The binder covers a patch of its target, a DUF5611 domain-containing protein from a Methanomassiliicoccales archaeon, made of helices and the strands and loops beside them.

Target: MMEYDIKRGHFKNIESDGLKDMLTEFFGGYQEDGDTLIANYGAMIEMRVKVLSKSSLVVETKTDTNVSDDVAMDTIRKFNKFLESATGLNSKQRRDRLSKKAKEGKL

Starting nanobody: QVQLQESGGGLVQPGGSLRLSCAASGSVSKFADVGWYRQAPGKQREPVAISPVLGPPQYAEPVKGRFTISRDNAQNKVYLQMNSLKPEDTAVYYCWLENLLTGEESWGQGTQVTVSS

The two are predicted to dock like this:
């Protein structure tokens, strides 16, 4: 389970139906389980996503480790594009924020 | 849970070479950025070389042109070829892995590299 920062001013992109529309665009659809949205794509047998706050998104994944390299890479590209669209942060920016928080004791 | 085991460290003279190896358990290397960090006495652990799933290898400035990271996804192994070694390369070298889909991070126990005349 991983908590992702939402960049200042980007919560508007996921509020209301925004997150649901993104899951449809990137993964082809979603199911609902309370406040959690569920999708699957490629190597992700199940991806559970929940808005924790205006600045935080929680994602938990279950993966099929037996997929081909091409399926794994495609899955990662889609997952990265989804997270960038939802949070406003690309993978480098997300890693940089985690490193800064670890140095400052804010994890 | 992925387990990492480093090997190939040791004592070498300045200008020498070493090749570090890292064996990873399981098949999660397909989803993982992998790399090498190092920690010298009295210093913080710092990145040395990273082989991302997407894109070319990345190197810390002090090691560019001297160190080469490679990965063998079929064998779940990561290598660090270290050439033209300098005394300032003396450190414990750690294998590192981050699964990009789960966010799980794993570290090896480290292997000592000592560059001394």
């Amino acid at each position: 389970m991983m908590e992702y920062d939402i960049k200042r001013g980007h919560f508007k992109n996921i509020e209301s139906d925004g997150l649901k529309d993104m899951l449809t665009e990137f993964f082809g659809g979603y199911q609902e389980d309370g406040d959690t949205l569920i999708a699957n794509y490629g190597a992700m047998i199940e991806m559970r996503v929940k808005v924790l706050s205006k600045s935080s998104l929680v994602v938990e994944t279950k993966t099929d480790t037996n997929v081909s390299d091409d399926v794994a890479m495609d899955t990662i590209r889609k997952f990265n594009k989804f997270l960038e669209s939802a949070t406003g942060l690309n993978s480098k920016q997300r890693r940089d924020r985690l490193s800064k928080k670890a140095k400052e004791g804010k994890l | 849970q992925v387990q990492l085991q480093e090997s190939g460290g040791g004592l070498v003279q300045p200008g020498g070479s070493l090749r570090l190896s890292c064996a990873a358990s399981g098949s999660v290397s397909k989803f993982a950025d992998v790399g090498w960090y190092r920690q010298a006495p009295g210093k913080q652990r710092e990145p040395v070389a990273i082989s991302p799933v997407l894109g070319p290898p990345q190197y810390a400035e002090p090691v560019k042109g001297r160190f080469t990271i490679s990965r063998d996804n079929a064998q779940n192994k990561v290598y660090l070829q270290m050439n033209s070694l300098k005394p300032e390369d003396t450190a414990v070298y750690y294998c590192w892995l981050e699964n990009l889909l789960t966010g799980e991070e794993s570290w090896g126990q480290g292997t000592q590299v000592t560059v001394s005349s």

Residues are numbered sequentially along each chain, not by an antibody scheme. Every structure and effect here comes from comparing computed models, not from measurement. Each mutant is made from the best design so far and judged against it, and only improvements are carried forward.

Problem: Is the Asp33Leu, Leu54Phe mutant predicted to bind more strongly?

Solution: No, it appears to bind far more weakly. Binder Asp33 in CDR1 forms a salt bridge with target Arg95, and Leu54 in CDR2 rests on target Met73, Ile76 and Arg77. The mutant cannot be placed reliably, so either the lost charge or the bulkier ring could be responsible.

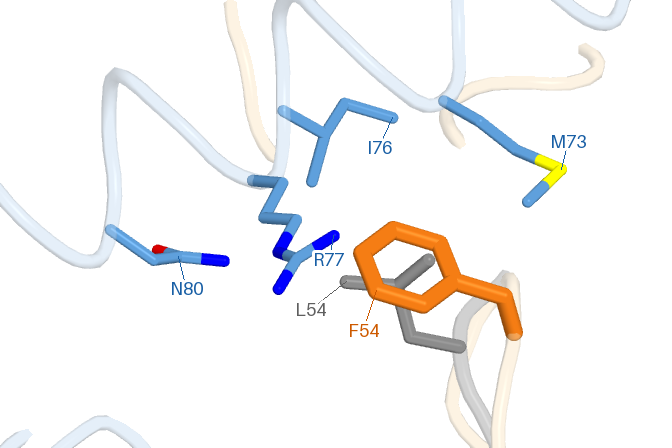
Leu54Phe near target Met73, Ile76 and Arg77, with the old side chain gray, the new one orange and the target's residues blue. These views use one predicted model apiece and draw its polar contacts as dashes; the discussion ignores those that don't recur across predictions.

Problem: Does Leu101Ala with Thr102Gly improve, impair or maintain predicted binding?

Solution: It likely impairs it. Leu101 in CDR3 nestles among target Met44, Thr63, Thr75, Ile76 and Phe79, and its backbone hydrogen-bonds to target Thr61. Alanine only grazes the surface, as position 102 does before and after. The binder shifts and its Glu98 loses a salt bridge to target Arg95, plausibly because a hydrophobic anchor is gone.

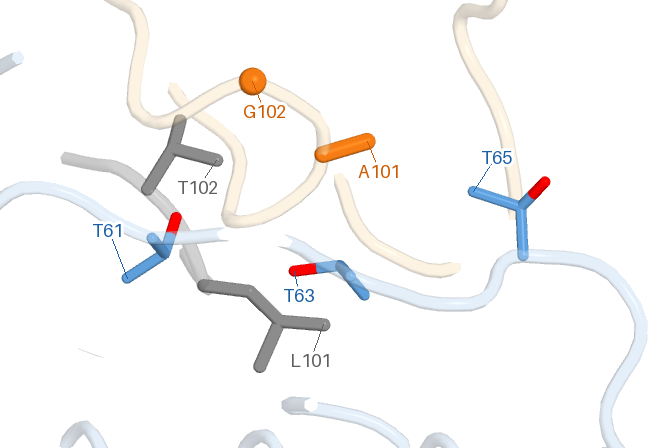
Leu101Ala and Thr102Gly near target Thr61, Thr63 and Thr65, with the old binder laid onto the new pose.

Problem: Is Trp96Glu with Leu100Val expected to harm or help the complex?

Solution: Neither; it is roughly neutral and is not kept. In CDR3, Trp96 only brushes target Arg95, and glutamate finds no steady partner. Valine preserves Leu100's contact with target Ile76, suggesting that a smaller hydrophobic side chain suffices there.

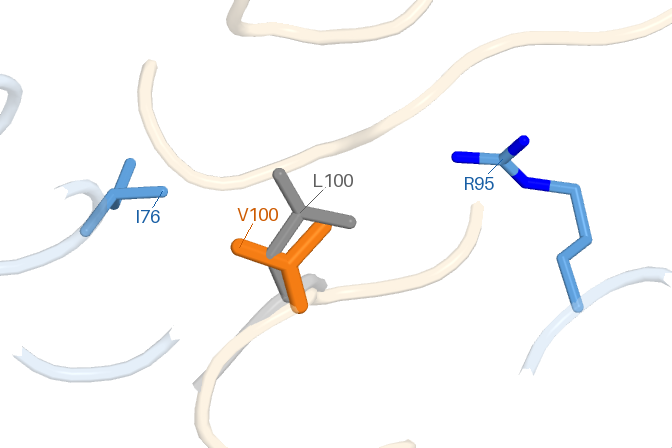
Leu100Val with target Ile76 and Arg95.

Problem: Does Ser27Ala with Phe31Asn tend to improve or spoil modelled binding?

Solution: It tends to spoil it badly. In CDR1, Ser27 hardly reaches target Thr65, whereas Phe31 lies against target Ala43, Asp64, Thr65, Val67 and Ala72. No dependable binding position emerges for the mutant. Trading that broad ring for a small polar amide is the likelier cause.

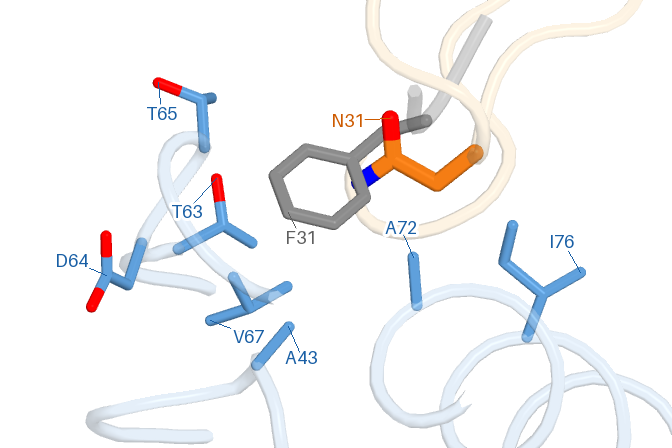
Phe31Asn amid target Ala43, Thr65, Val67 and Ala72.

Problem: Is the Gly103Ser, Glu104Arg mutant predicted to bind more strongly?

Solution: Yes, it appears to, and it becomes the best design so far. Gly103 merely skims target Met2; serine sits against Met2 and Tyr4 and hydrogen-bonds to the tyrosine. Glu104 has no steady partner, while arginine hydrogen-bonds to the backbone of target Met1. Together they seem to fasten CDR3 to the target's N-terminus.

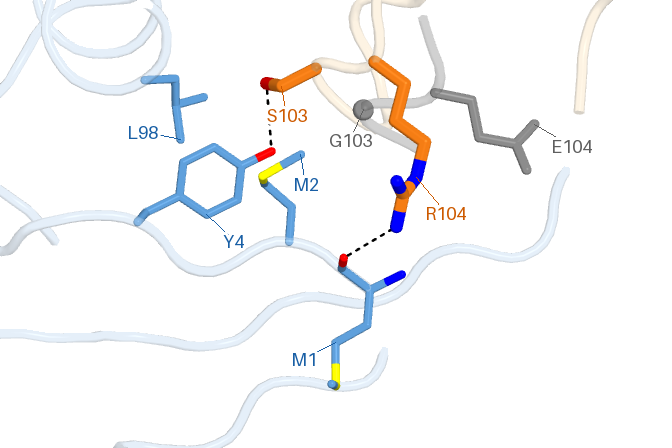
Gly103Ser and Glu104Arg beside target Met1, Met2 and Tyr4.

Problem: Do Ser27Thr, Lys30Val and Leu54Val together improve, impair or maintain predicted binding?

Solution: They likely impair it severely. Ser27 touches target Thr65, Lys30 lies on target Ala72 and hydrogen-bonds to the Val67 backbone, and Leu54 meets target Met73 and Arg77. Valine cannot make lysine's side-chain hydrogen bond and is shorter than leucine, but the mutant's placement is too uncertain to show what matters.

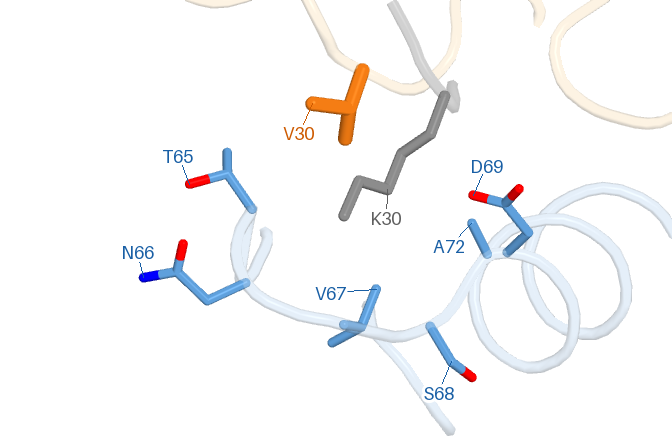
Lys30Val near target Val67, Asp69 and Ala72.

Problem: Is Leu100Gly with Ser103Gly expected to harm or help?

Solution: It is very harmful. Gly100 gives up target Ile76 and only grazes Phe79, while Gly103 loses the hydrogen bond to target Tyr4. Both side chains vanish, and the added glycines may also loosen CDR3.

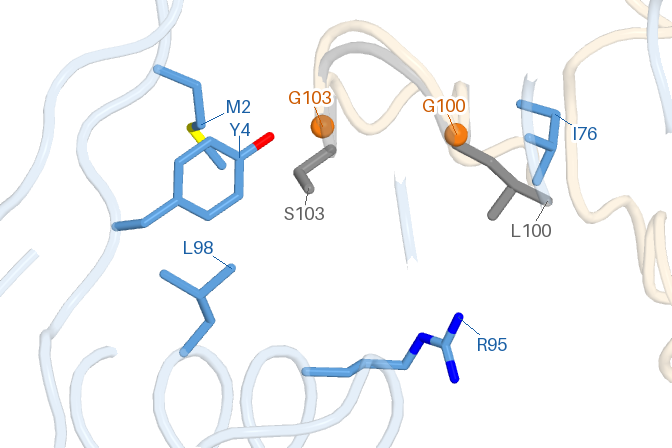
Ser103Gly and Leu100Gly near target Met2, Tyr4 and Ile76.

Problem: Does combining Leu54Asp, Leu100Val and Ser103Met tend to improve or spoil modelled binding?

Solution: It tends to spoil it greatly. Asp54 loses target Arg77, despite its opposite charge, and scarcely reaches Met73. Met103 still meets target Met2 and Tyr4, but without the hydrogen bond. Val100 holds target Ile76, as in the earlier neutral mutant, so suspicion falls on the other two.

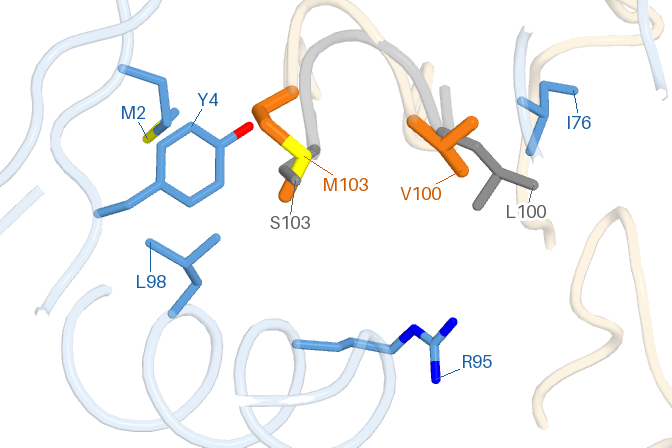
Ser103Met and Leu100Val near target Met2, Tyr4 and Ile76.

Problem: Is the Gln58Glu, Glu98Trp mutant predicted to bind more strongly?

Solution: Yes, it appears stronger, and both mutations are carried forward. Position 58 in CDR2 has no steady contact either way. Binder Trp98 gives up glutamate's salt bridge but lies against target Arg95 and Leu98, and binder Trp96 now settles on Arg95 too. Aromatic rings pair well with arginine, and this broader cover may outweigh the lost charge.

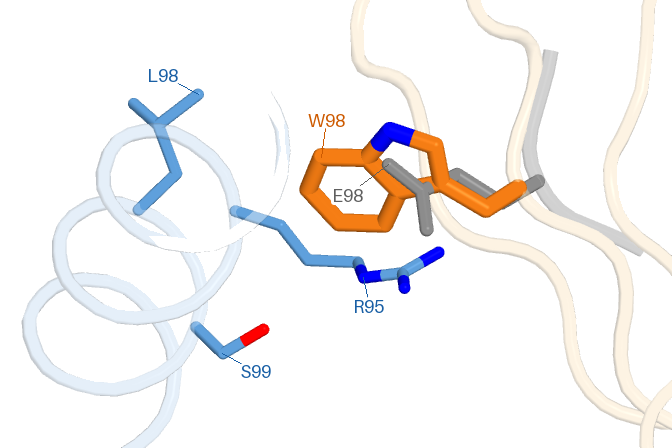
Glu98Trp beside target Arg95, Leu98 and Ser99.

Problem: Do Ser27Met, Ser29Ile and Pro52Tyr together improve, impair or maintain predicted binding?

Solution: They likely improve it, giving a new best design so far. Their own contacts do not explain why: Met27 and Ile29 have no steady partner, and Tyr52 in CDR2 just brushes target Arg95. The effect may be indirect, since binder Val28 now meets target Thr65 and binder Lys30 trades a hydrogen bond to the Thr65 backbone for a salt bridge with target Asp69.

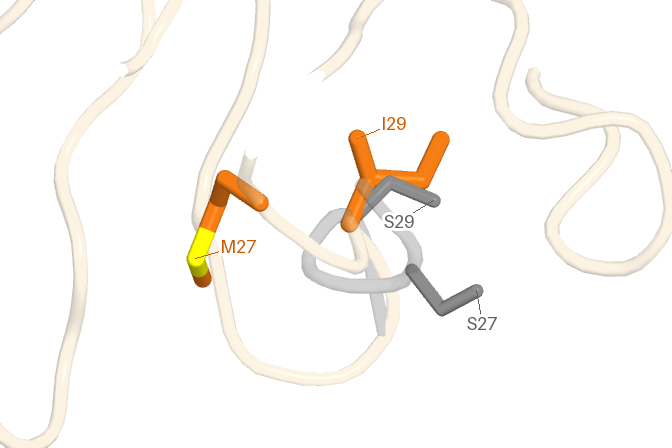
Ser27Met and Ser29Ile, with the old binder laid onto the new pose and no target residue close enough to draw.

Problem: Is Leu54Trp with Trp98Phe expected to harm or help?

Solution: It is strongly harmful. Though larger, Trp54 loses target Ile76, keeping Met73 and Arg77. The smaller Phe98 retains target Arg95 but no longer reaches target Leu98. The binder's framework Asn73 also loses its hydrogen bond to target Asp69. Both sites may depend on shape as well as hydrophobicity.

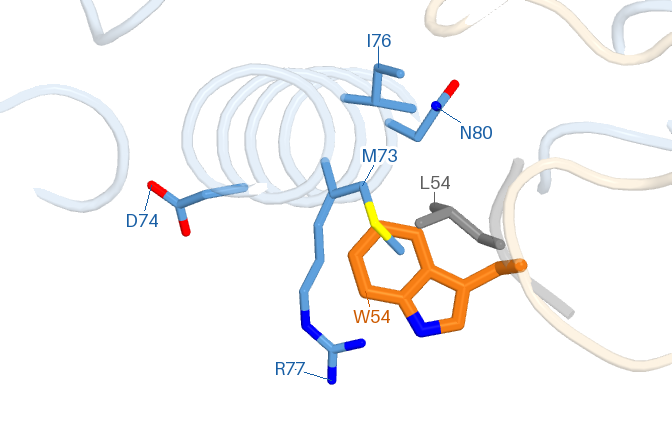
Leu54Trp near target Met73, Ile76 and Arg77.

Problem: Does Tyr52His with Leu54Phe tend to improve or spoil modelled binding?

Solution: It tends to spoil it severely, and no trustworthy arrangement is found. Tyr52 has only a glancing contact with target Arg95 to lose, while Leu54 spans target Met73, Ile76 and Arg77. Both mutants carrying Phe54 behave this way, hinting that the ring fits poorly on this helix.

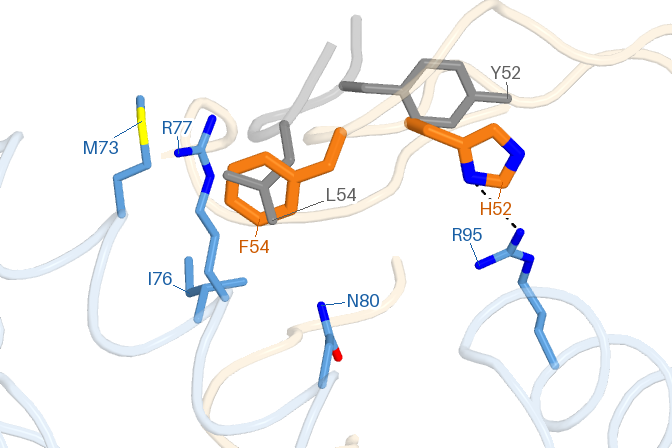
Leu54Phe and Tyr52His near target Met73, Ile76, Arg77 and Arg95.

Problem: Is the Leu101Phe, Ser103Glu mutant predicted to bind more strongly?

Solution: No, it appears weaker. Phe101 gains target Met44 but loses Ile76, and its backbone hydrogen bond moves from target Thr61 to Tyr4. Glu103 exchanges serine's hydrogen bond to Tyr4 for a salt bridge with target Arg94, while binder Arg104 lets go of target Met1 and Met2. The new contacts apparently do not repay the old ones.

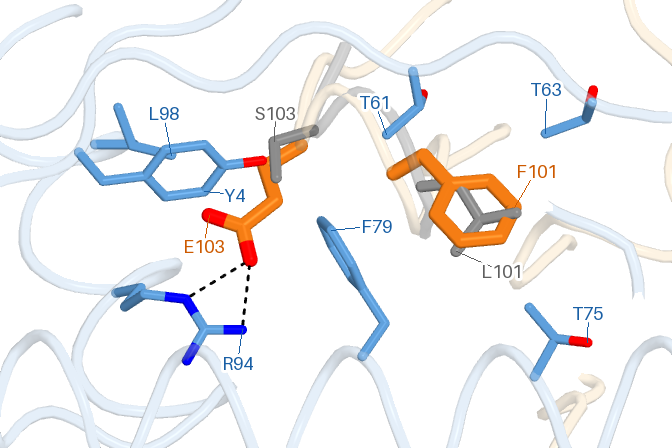
Leu101Phe and Ser103Glu near target Tyr4, Thr61, Phe79 and Arg94.

Problem: Does Val53Pro with Leu54Val improve, impair or maintain predicted binding?

Solution: It likely impairs it greatly. Both CDR2 residues lose target Ile76: Pro53 meets target Met73 instead, and Val54 keeps only Met73 and Arg77. Binder Asn73 again loses its bond to target Asp69. Proline's rigidity, valine's shorter reach or both may unseat the loop.

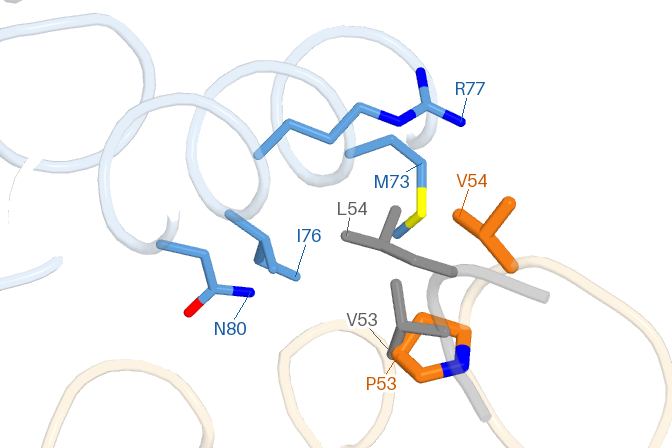
Leu54Val and Val53Pro near target Met73, Ile76 and Arg77.

Problem: Is Phe31Met with Leu101Ile expected to harm or help?

Solution: It is harmful. Met31 keeps target Ala43, Thr63 and Ala72 but loses Thr65. Ile101 touches target Thr61 and Phe79, yet loses Thr63, Thr75, Ile76 and the backbone hydrogen bond. Isoleucine matches leucine in size but branches nearer the backbone, which may suit this site less well.

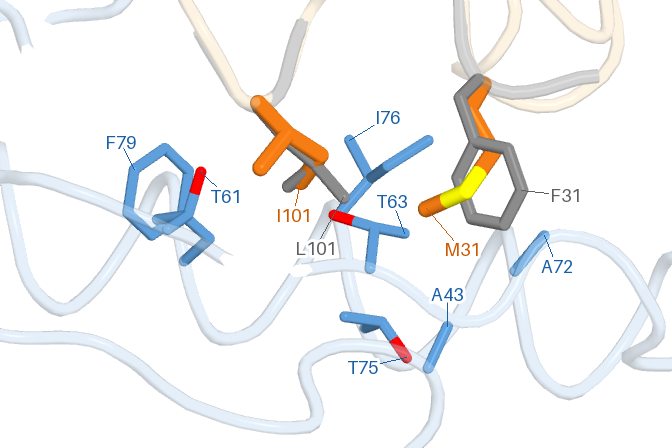
Phe31Met and Leu101Ile among target Ala43, Thr61, Thr63, Ala72 and Phe79.

Problem: Does Val28Thr with Leu100Val tend to improve or spoil modelled binding?

Solution: It seems to do neither, and is not kept. Thr28, shaped much like valine, still meets target Thr65, and Val100 again holds target Ile76.

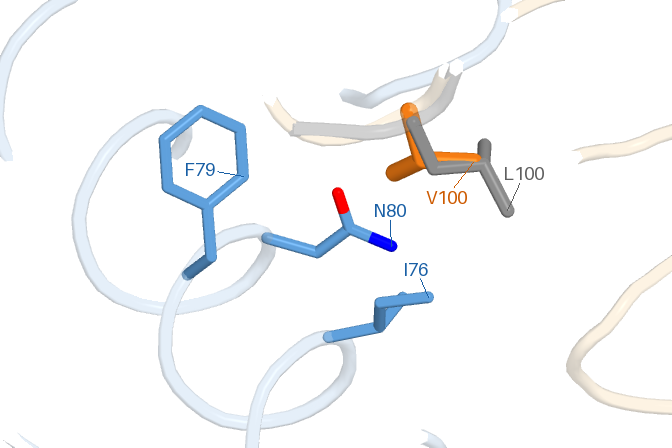
Leu100Val beside target Ile76, Phe79 and Asn80.

The best design overall carries Ser27Met, Ser29Ile, Pro52Tyr, Gln58Glu, Glu98Trp, Gly103Ser and Glu104Arg. It is predicted to bind far better than the start, with a confidently modelled interface.

Final nanobody: QVQLQESGGGLVQPGGSLRLSCAASGMVIKFADVGWYRQAPGKQREPVAISYVLGPPEYAEPVKGRFTISRDNAQNKVYLQMNSLKPEDTAVYYCWLWNLLTSRESWGQGTQVTVSS

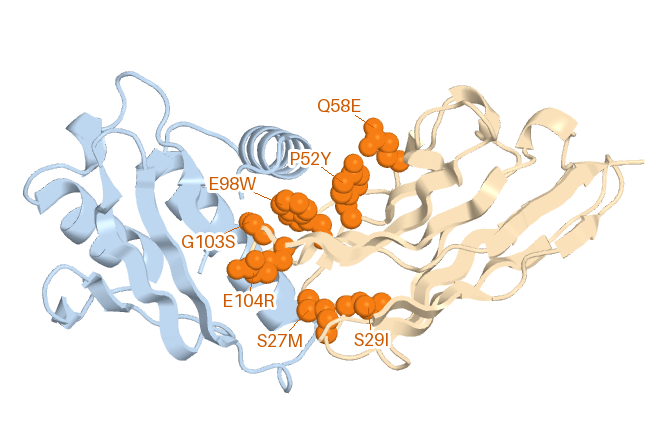
The whole final complex, with the target pale blue, the binder pale orange and side chains that differ from the start as orange spheres.

What does this target want? Because the mutations come in groups, lessons about single positions are inferences. The predictions favor well-fitted hydrophobic side chains around the target helix bearing Ala72, Met73, Ile76 and Phe79: binder Phe31, Val53, Leu54 and Leu101, with leucine or valine at 100. They also favor a large aromatic, Trp98, against target Arg95 and Leu98. Polar partners complete the interface: binder Ser103 for target Tyr4, Arg104 for the Met1 backbone, Lys30 and Asn73 for Asp69, and Asp33 for Arg95.

The predictions argue against replacing binder Phe31, Leu54 or Leu101, even with other hydrophobic residues, against stripping CDR3 side chains down to glycine, and against giving up Ser103's hydrogen bond.